# Tuning a minibinder against pyridoxamine 5'-phosphate oxidase

The target is pyridoxamine 5'-phosphate oxidase from Streptomyces.

Target sequence: MYANDGFRELDRQECLQLLAKVPVGRIVHTRQALPAVLPVNFALDGDGTVLLRTSAASELVRAIHGSVVAFEADQVDPDTQSGWSVVVTGAATVVTDAAEHERLVRTGPRSWAPAPHEVFVRIAPELVTGRELVGGRSLYGLTP

Starting minibinder: SKAKKRRRLILEKMLQRAKKQLKELEKALKKNSGHKPLSKIIKILIKNVKEDIVEIKEKLDEVDQ

A model of the two together, with the target as the first chain:
Amino acid sequence: MYANDGFRELDRQECLQLLAKVPVGRIVHTRQALPAVLPVNFALDGDGTVLLRTSAASELVRAIHGSVVAFEADQVDPDTQSGWSVVVTGAATVVTDAAEHERLVRTGPRSWAPAPHEVFVRIAPELVTGRELVGGRSLYGLTP
Amino acid sequence: SKAKKRRRLILEKMLQRAKKQLKELEKALKKNSGHKPLSKIIKILIKNVKEDIVEIKEKLDEVDQ
């Protein structure tokens, strides 16, 4: 039986370090006046920008382009009853600069469900918040 | 009604956002006319935004009825 040691608030740098450890998160946005959540694979750009790659024709791009969204990623270890959650909130914009697009084709995230005419979406890290539940030991390479 | 007024305001904000998106995409298309794969992507985005504008205008007409 594991004791619950409580939650620790994470600073921005800790949040970004944790985001780099997982390949999938969730986009949270409003669609038709209701909350919508969609799992997506992602990568981070150097300034903490969240990068997605998906079809230009997708309902996701249509729904989030030009709006503020939340992106959430987490990791939970049920054996140690520990984990973390990070939320990035910011504007979602489609990459339309040719040099940036070509750079991301070469070095950006790969689509797990490839489609024709893929586009890259950037979510600006305007607000980055996170919490860690620390179990019986420090996990994920972070120290107090 | 108050609900009708709120729905109209939401649709108007959506319309202004979509019009802004369209202007930005048209500018990007012109800038990238020599990049064939990206131009095709931008044309798809423009088509979608134009369809959104039509849908929003139809919904605004429905609220006014």
């Amino acid at each position: 039986m594991y004791a619950n040691d409580g939650f620790r608030e994470l600073d921005r740098q800790e949040c970004l370090q944790l985001l780099a450890k997982v390949p999938v998160g969730r986009i949270v946005h409003t669609r038709q006046a209701l909350p919508a959540v969609l799992p997506v694979n992602f990568a981070l750009d150097g300034d903490g920008t969240v990068l997605l790659r998906t079809s230009a024709a997708s309902e996701l791009v249509r729904a989030i382009h030009g709006s503020v969204v939340a992106f959430e990623a987490d990791q939970v270890d049920p054996d140690t009853q520990s984990g973390w959650s990070v939320v990035v909130t910011g504007a979602a914009t489609v990459v339309t600069d040719a040099a940036e697009h070509e750079r991301l084709v070469r070095t950006g995230p790969r689509s797990w469900a490839p489609a024709p005419h893929e586009v890259f979406v950037r979510i600006a890290p305007e607000l980055v918040t996170g919490r860690e539940l620390v179990g019986g030991r420090s996990l994920y390479g972070l120290t107090p | 009604s108050k609900a009708k007024k709120r729905r109209r305001l939401i649709l108007e904000k959506m319309l202004q956002r979509a019009k802004k998106q369209l202007k930005e995409l048209e500018k990007a298309l012109k800038k990238n006319s020599g990049h064939k794969p990206l131009s095709k992507i931008i044309k798809i985005l423009i088509k979608n935004v134009k369809e959104d504008i039509v849908e929003i205008k139809e919904k605004l007409d429905e609220v006014d009825q």

All structures and binding changes here are computed predictions, not experimental observations.

## Round 1: I41V

Binder residue I41, in helix 2, rests against the target's H117 and V119. Shortening it to valine brings no predicted departure in affinity from the starting design, which remains the current lead. V41 keeps both contacts and also meets target A56, so this similarly branched side chain appears to do much the same job.

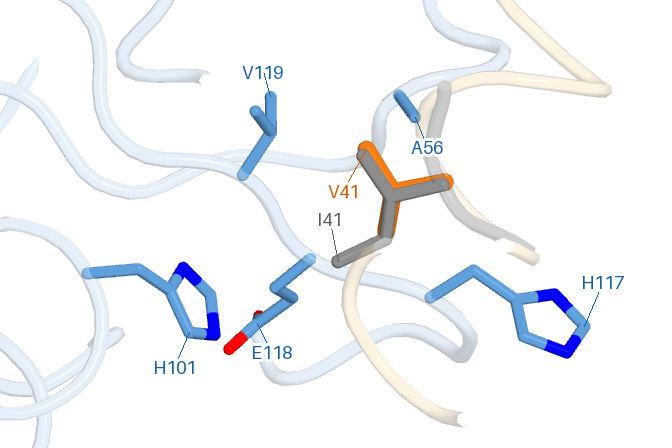
Close-up of I41V near target A56, H117 and V119, with the old side chain gray, the new one orange and target residues blue. Each close-up shows one of several predicted models, with close polar atoms joined by dashes; the text follows the consensus of the predictions, so the two can differ.

## Round 2: N32S/H35R/L45M

In the binder, N32 of helix 1 hydrogen-bonds to the backbone of target T96. H35, in the connecting loop, touches target A98 and hydrogen-bonds to E102, while L45 of helix 2 lies against target A56 and V94. If all three are mutated, predicted binding goes down. The variant cannot be placed reliably on the target, so there are no trustworthy contacts to explain the loss.

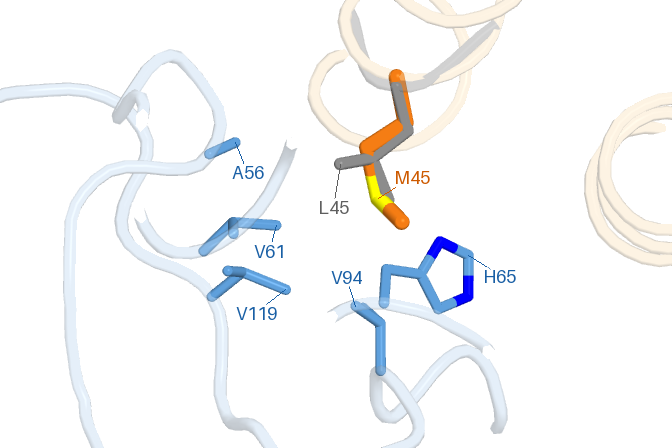
L45M, with the variant laid onto the earlier design's pose, near target A56, V61 and V94.

## Round 3: I41A

This mutation trims the binder's I41, beside target H117 and V119, to a single methyl group. The I41A variant looks like a far better binder in the prediction, and it becomes the current lead. A41 touches only H117. Lost contact alone cannot explain a gain, but a compact side chain may let helix 2 settle more comfortably against the target.

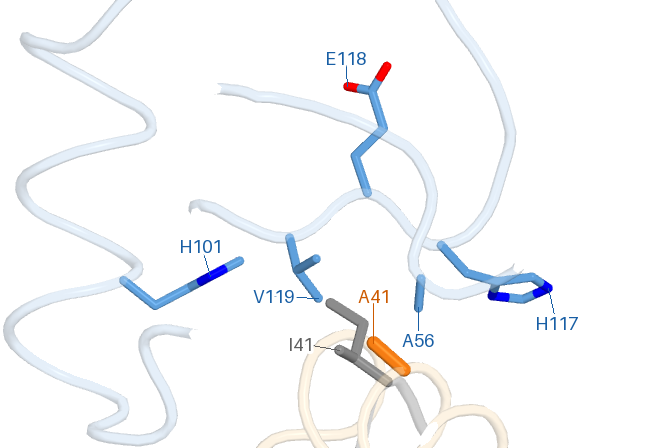
I41A beside target H117, E118 and V119.

## Round 4: R17I/I44F/L45V

The binder's R17, in helix 1, only grazes target G66. In helix 2, I44 sits against target A56, A57 and H117, and L45 against A56 and V94. Predicted affinity after these mutations is sharply reduced. No dependable binding pose emerges. Enlarging one hydrophobic side chain while shrinking its neighbour could spoil the fit, but the blame cannot be assigned.

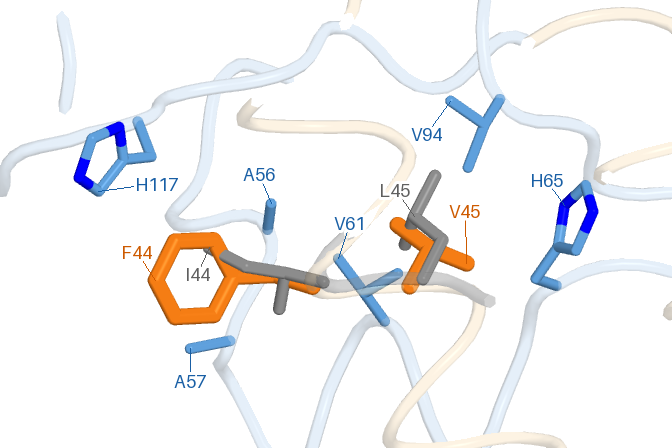
I44F and L45V near target A56, A57, V94 and H117.

## Round 5: Q21I/A28E/E55K

On binder helix 1, Q21 hydrogen-bonds to the backbone of target H65, and A28 touches target T96. On helix 2, E55 forms a salt bridge with target R62. With this trio of mutations, modelled binding gets worse.

I21 still touches H65 but has no polar side chain to bond with it. E28 gains a hydrogen bond to T96, while K55 puts a positive charge near R62. The binder also loses a salt bridge from K31 to target D97 and a hydrogen bond from N32 to the backbone of target A98. Together, these costs probably outweigh the new bond.

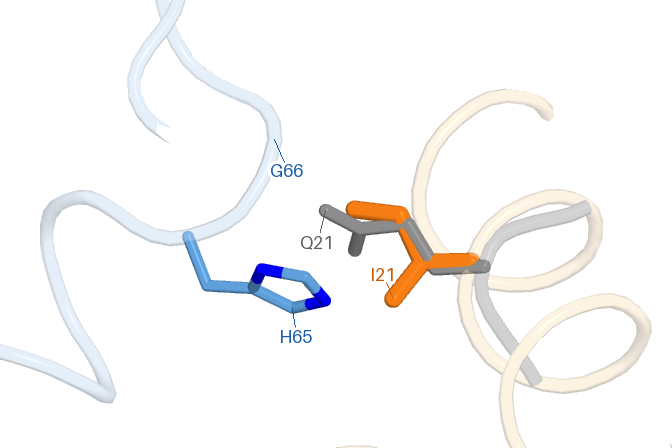
Q21I beside target H65 and G66.

## Round 6: I44E

The binder's I44 covers target loop residues A56, A57 and H117. Replacing it with glutamate brings a decline in predicted affinity from the current lead. E44 retains A56 and H117 but loses A57. Alanines offer no side-chain partner for a carboxylate, so the patch probably suits a hydrophobic residue better.

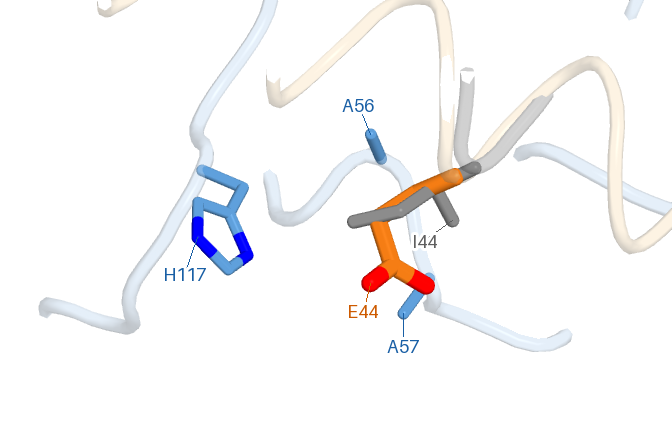
I44E near target A56, A57 and H117.

## Round 7: N32I

In the current lead, the binder's N32 hydrogen-bonds to the backbone of target T96 and A98. If it becomes isoleucine, binding is expected to weaken. I32 merely brushes T96, and the neighbouring salt bridge between binder K31 and target D97 disappears. The amide likely anchors the end of helix 1 in a way that a hydrocarbon side chain cannot.

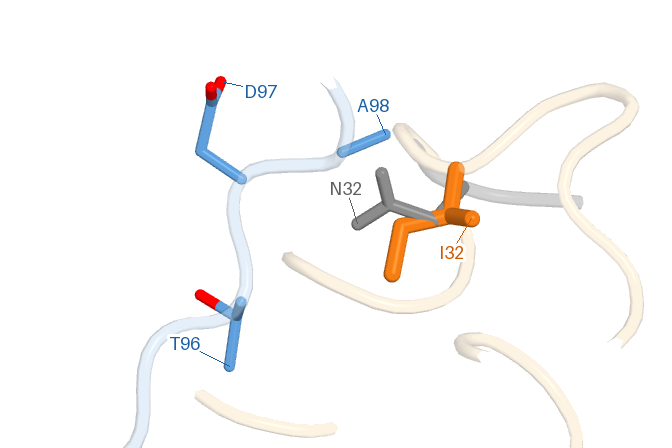
N32I beside target T96, D97 and A98.

## Round 8: E55R

This mutation reverses the charge of binder E55, a salt-bridge partner of target R62. The E55R variant is predicted to be a worse binder than the current lead. Two arginines now lie close together, so attraction has probably given way to repulsion. Lysine at this position may have contributed to the decline in round 5 for the same reason.

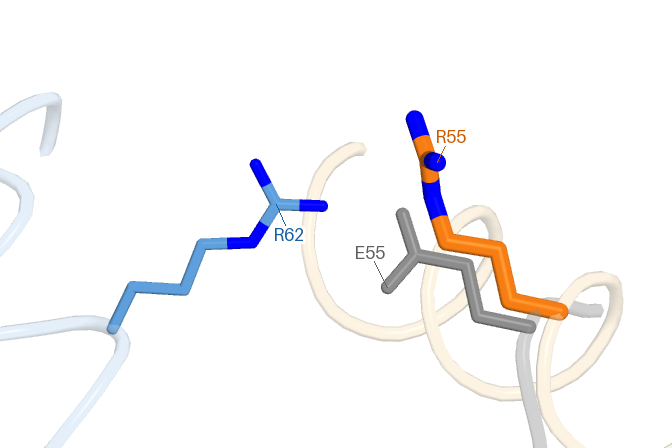
E55R next to target R62.

## Round 9: R17F

The binder's R17 has only a glancing contact with target G66. Computed affinity after R17F is reduced. The ring makes fuller contact with G66, but binder Q21, one helical turn away, loses its hydrogen bond to the backbone of target H65. The added packing seems a poor exchange for that polar interaction.

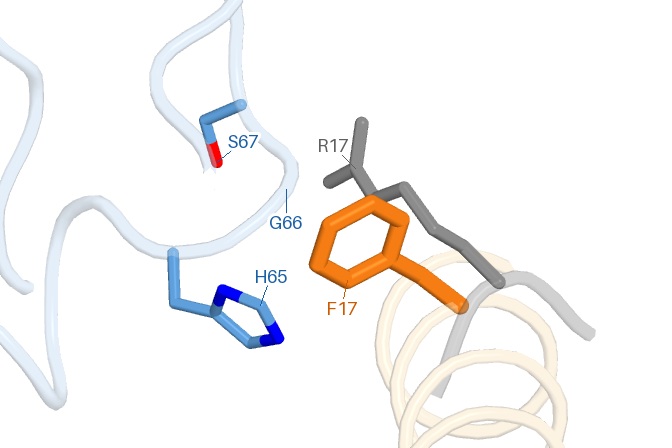
R17F near target H65, G66 and S67.

## Round 10: L25F/N48G/E51Q

In the current lead, L25 of binder helix 1 just reaches target T96. On helix 2, N48 leans against target R62 and E51 forms a salt bridge with it. With these three mutations, predicted binding gets much better, and the variant becomes the current lead.

F25 lies against target H65 and V94, G48 hardly touches R62, and Q51 has no persistent target contact. More of helix 1 now engages: binder I10 meets target A33, binder M14 meets target Q32, and binder R17 hydrogen-bonds to the backbone of R62. In exchange, the binder's N32 loses its bond to target A98, and its I42 and L45 leave target T96 and V94, respectively.

The aromatic ring and the room freed by glycine may together let the binder reseat itself, although no mutation is tested alone and none can take the credit.

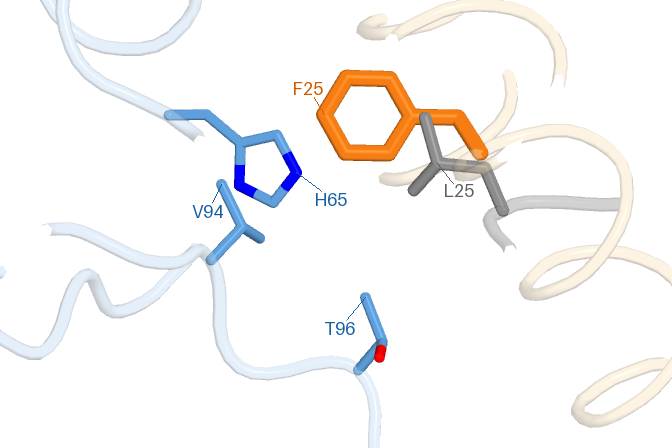
L25F near target H65, V94 and T96.

## Round 11: R17Q/I44E/L45A

The binder's R17 now hydrogen-bonds to target S67 and to the backbone of R62, A63 and H65. Binder I44 still covers target A56, A57 and H117, and L45 rests on target A56 and V61. These mutations bring a steep decline in predicted affinity from the current lead.

Q17 only skims H65 and S67, E44 keeps just H117, and A45 scarcely reaches A56 and R62. Both helices appear to lose their hold. I44E was unfavorable alone in an earlier lead, but its share of this loss is unknown.

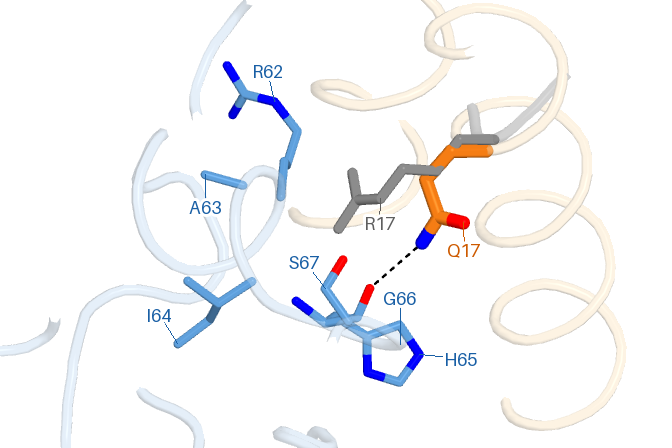
R17Q near target R62, A63, H65 and S67.

## Round 12: R17E

Here only the binder's R17 changes, with its hydrogen bonds to target R62, A63, H65 and S67. If glutamate takes its place, modelled binding goes down. E17 makes no lasting contact with the target. Arginine can donate hydrogen bonds to several backbone carbonyls at once, whereas a carboxylate cannot, which likely accounts for the loss.

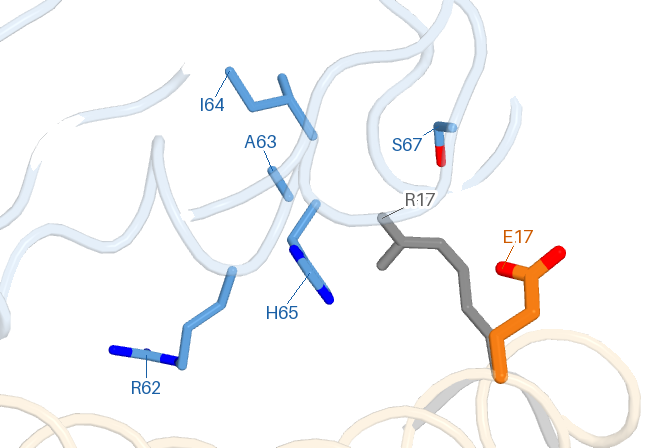
R17E near target R62, A63, H65 and S67.

## Round 13: K59R

K59, late in binder helix 2, lightly touches target Q32. In the prediction, the K59R variant looks like neither a better nor a worse binder, so the current lead is kept. R59 is just as peripheral, which probably explains the indifference. A hydrogen bond appears between the backbone of binder G48 and target R62, without evident benefit.

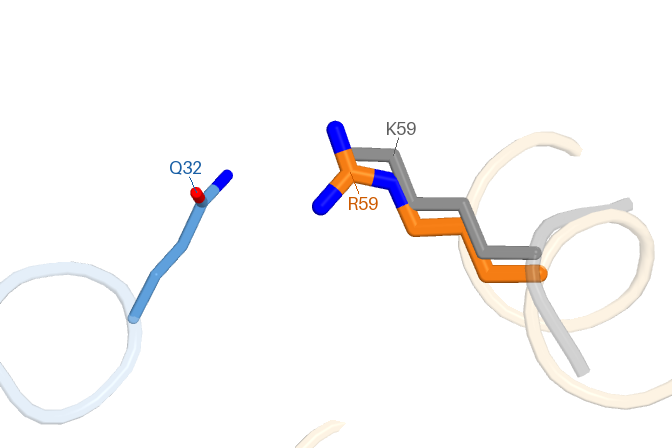
K59R near target Q32.

## Round 14: R17L

This mutation puts leucine in place of binder R17, the hydrogen-bond partner of target S67 and the nearby backbone. Predicted affinity is reduced. L17 makes only faint contact with target H65, G66 and S67. The bond from the binder's G48 backbone to target R62 appears again, but apparently cannot make up for the arginine's polar network.

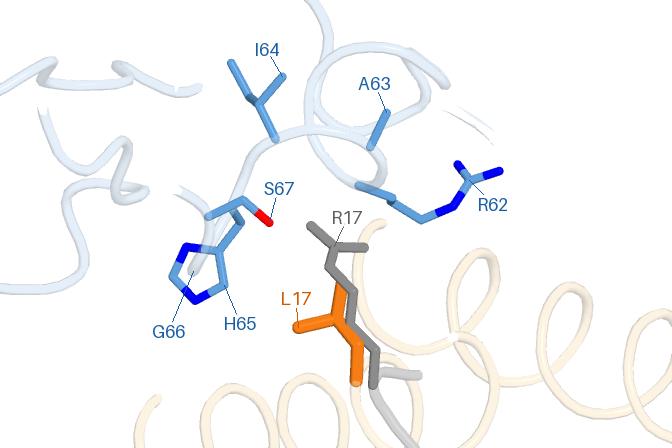
R17L near target H65, G66 and S67.

## Round 15: F25W/A41F/K59A

The binder's F25 sits against target H65 and V94, its A41 touches target H117, and its K59 grazes target Q32. When all three change, computed binding gets much worse.

W25 extends to target T96, F41 reaches target V119, and binder E24 comes against H65, while A59 loses touch with the target. The added contacts do not explain the decline. Two enlarged side chains may crowd the interface, which would fit the earlier benefit of shrinking position 41.

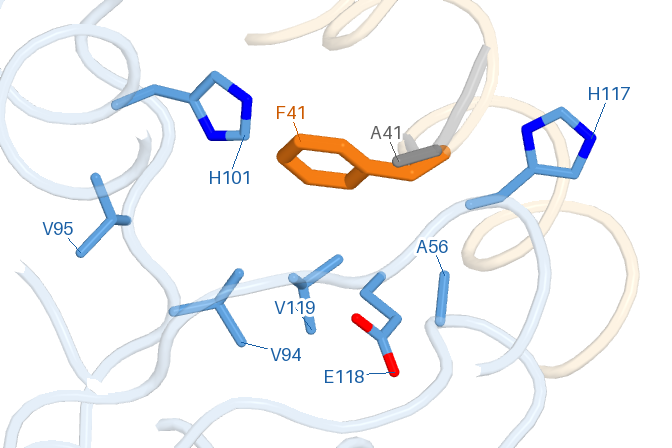
A41F near target H117, E118 and V119.

## Round 16: A41P

The binder's A41 contacts only target H117. Proline here brings no clear departure in predicted affinity from the current lead, and the mutation is not carried forward. P41 touches target H117, E118 and V119, so reaching V119 is not harmful in itself. Its compact ring may fit the space, and proline is often tolerated near the start of a helix.

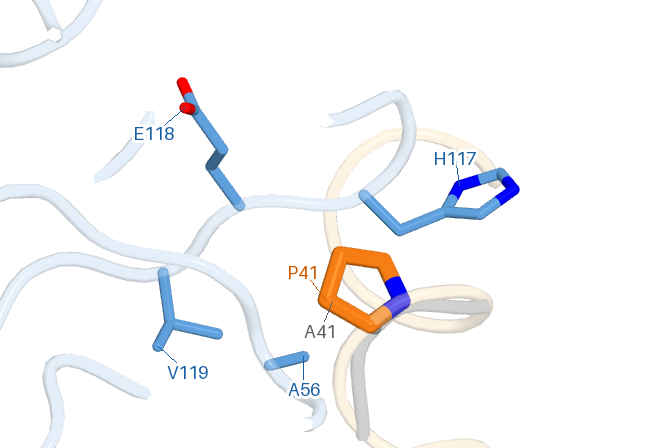
A41P beside target H117, E118 and V119.

## Round 17: R17I/F25M/A41L

In the binder, R17 bonds to target R62, A63, H65 and S67, F25 lies on target H65 and V94, and A41 meets target H117. If these mutations are combined, predicted binding drops sharply.

I17 has no stable target contact, M25 keeps H65 but loses V94, and L41 spreads across target H117, E118 and V119. Lost hydrogen bonds, reduced packing and renewed bulk at position 41 could each contribute.

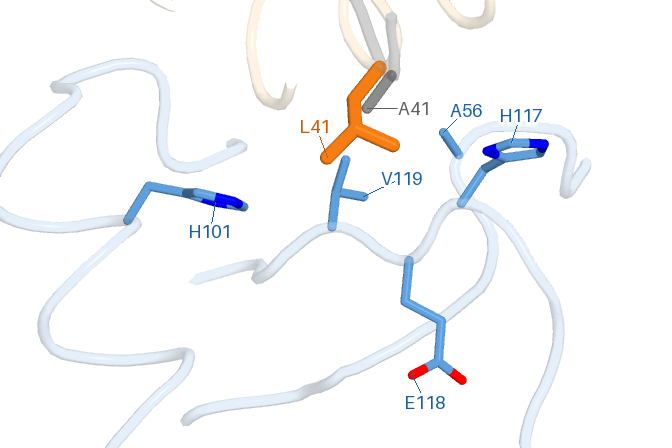
A41L near target H117, E118 and V119.

## Round 18: Q21W

The binder's Q21 rests against target H65 and hydrogen-bonds to the backbone of both R62 and H65. The Q21W variant is predicted to bind less well than the current lead. W21 keeps the bond to H65 and packs against H65 and G66, but the bond to R62 is gone. An amide can both donate and accept hydrogen bonds, which probably suits this site better than an indole with a single donor.

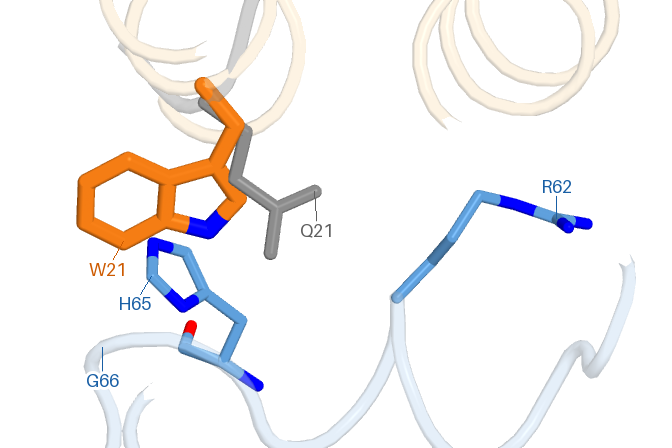
Q21W near target R62, H65 and G66.

## The resulting design

The best design overall is the lead from round 10, carrying L25F/I41A/N48G/E51Q. It is predicted to bind far better than the starting design, and its interface is modelled with confidence.

Final sequence: SKAKKRRRLILEKMLQRAKKQLKEFEKALKKNSGHKPLSKAIKILIKGVKQDIVEIKEKLDEVDQ

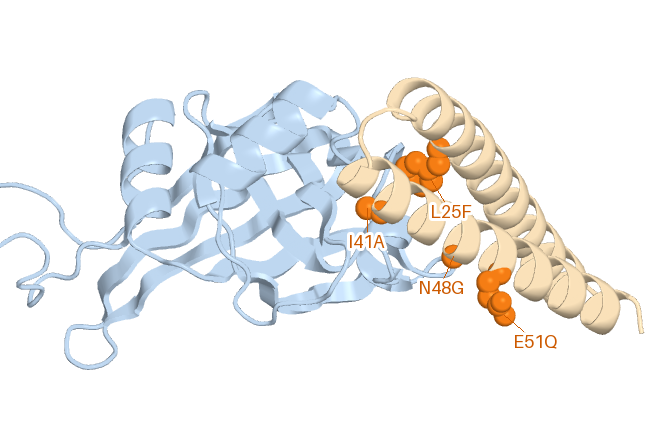
The final complex, with the target pale blue, the binder pale orange and side chains that differ from the start shown as orange spheres.

## What this target wants from a binder

Along the target's stretch from R62 to S67, the predictions favor side chains that hydrogen-bond to the backbone: arginine at binder position 17 and glutamine at 21. Every variant that replaces either fares worse. Asparagine at binder position 32 serves a similar role at target T96, and isoleucine is a poor substitute.

For packing, the predictions favor isoleucine over glutamate at binder position 44, against target A56, A57 and H117. The best design also has leucine at 45 against target A56 and V61, and phenylalanine at 25 against target H65 and V94, although neither is tested alone. Binder position 41, facing target H117, does best with a compact residue. Alanine is predicted to be far better than isoleucine, and proline about as good as alanine.

Near target R62, the predictions argue against a positive charge at binder position 55. Not every acidic partner is required, however: binder D52 keeps its salt bridge, while that of E51 is lost in the favorable combination with F25 and G48. The model thus favors preserving the backbone hydrogen bonds, keeping position 41 small, and avoiding bulk added merely to touch more of the target.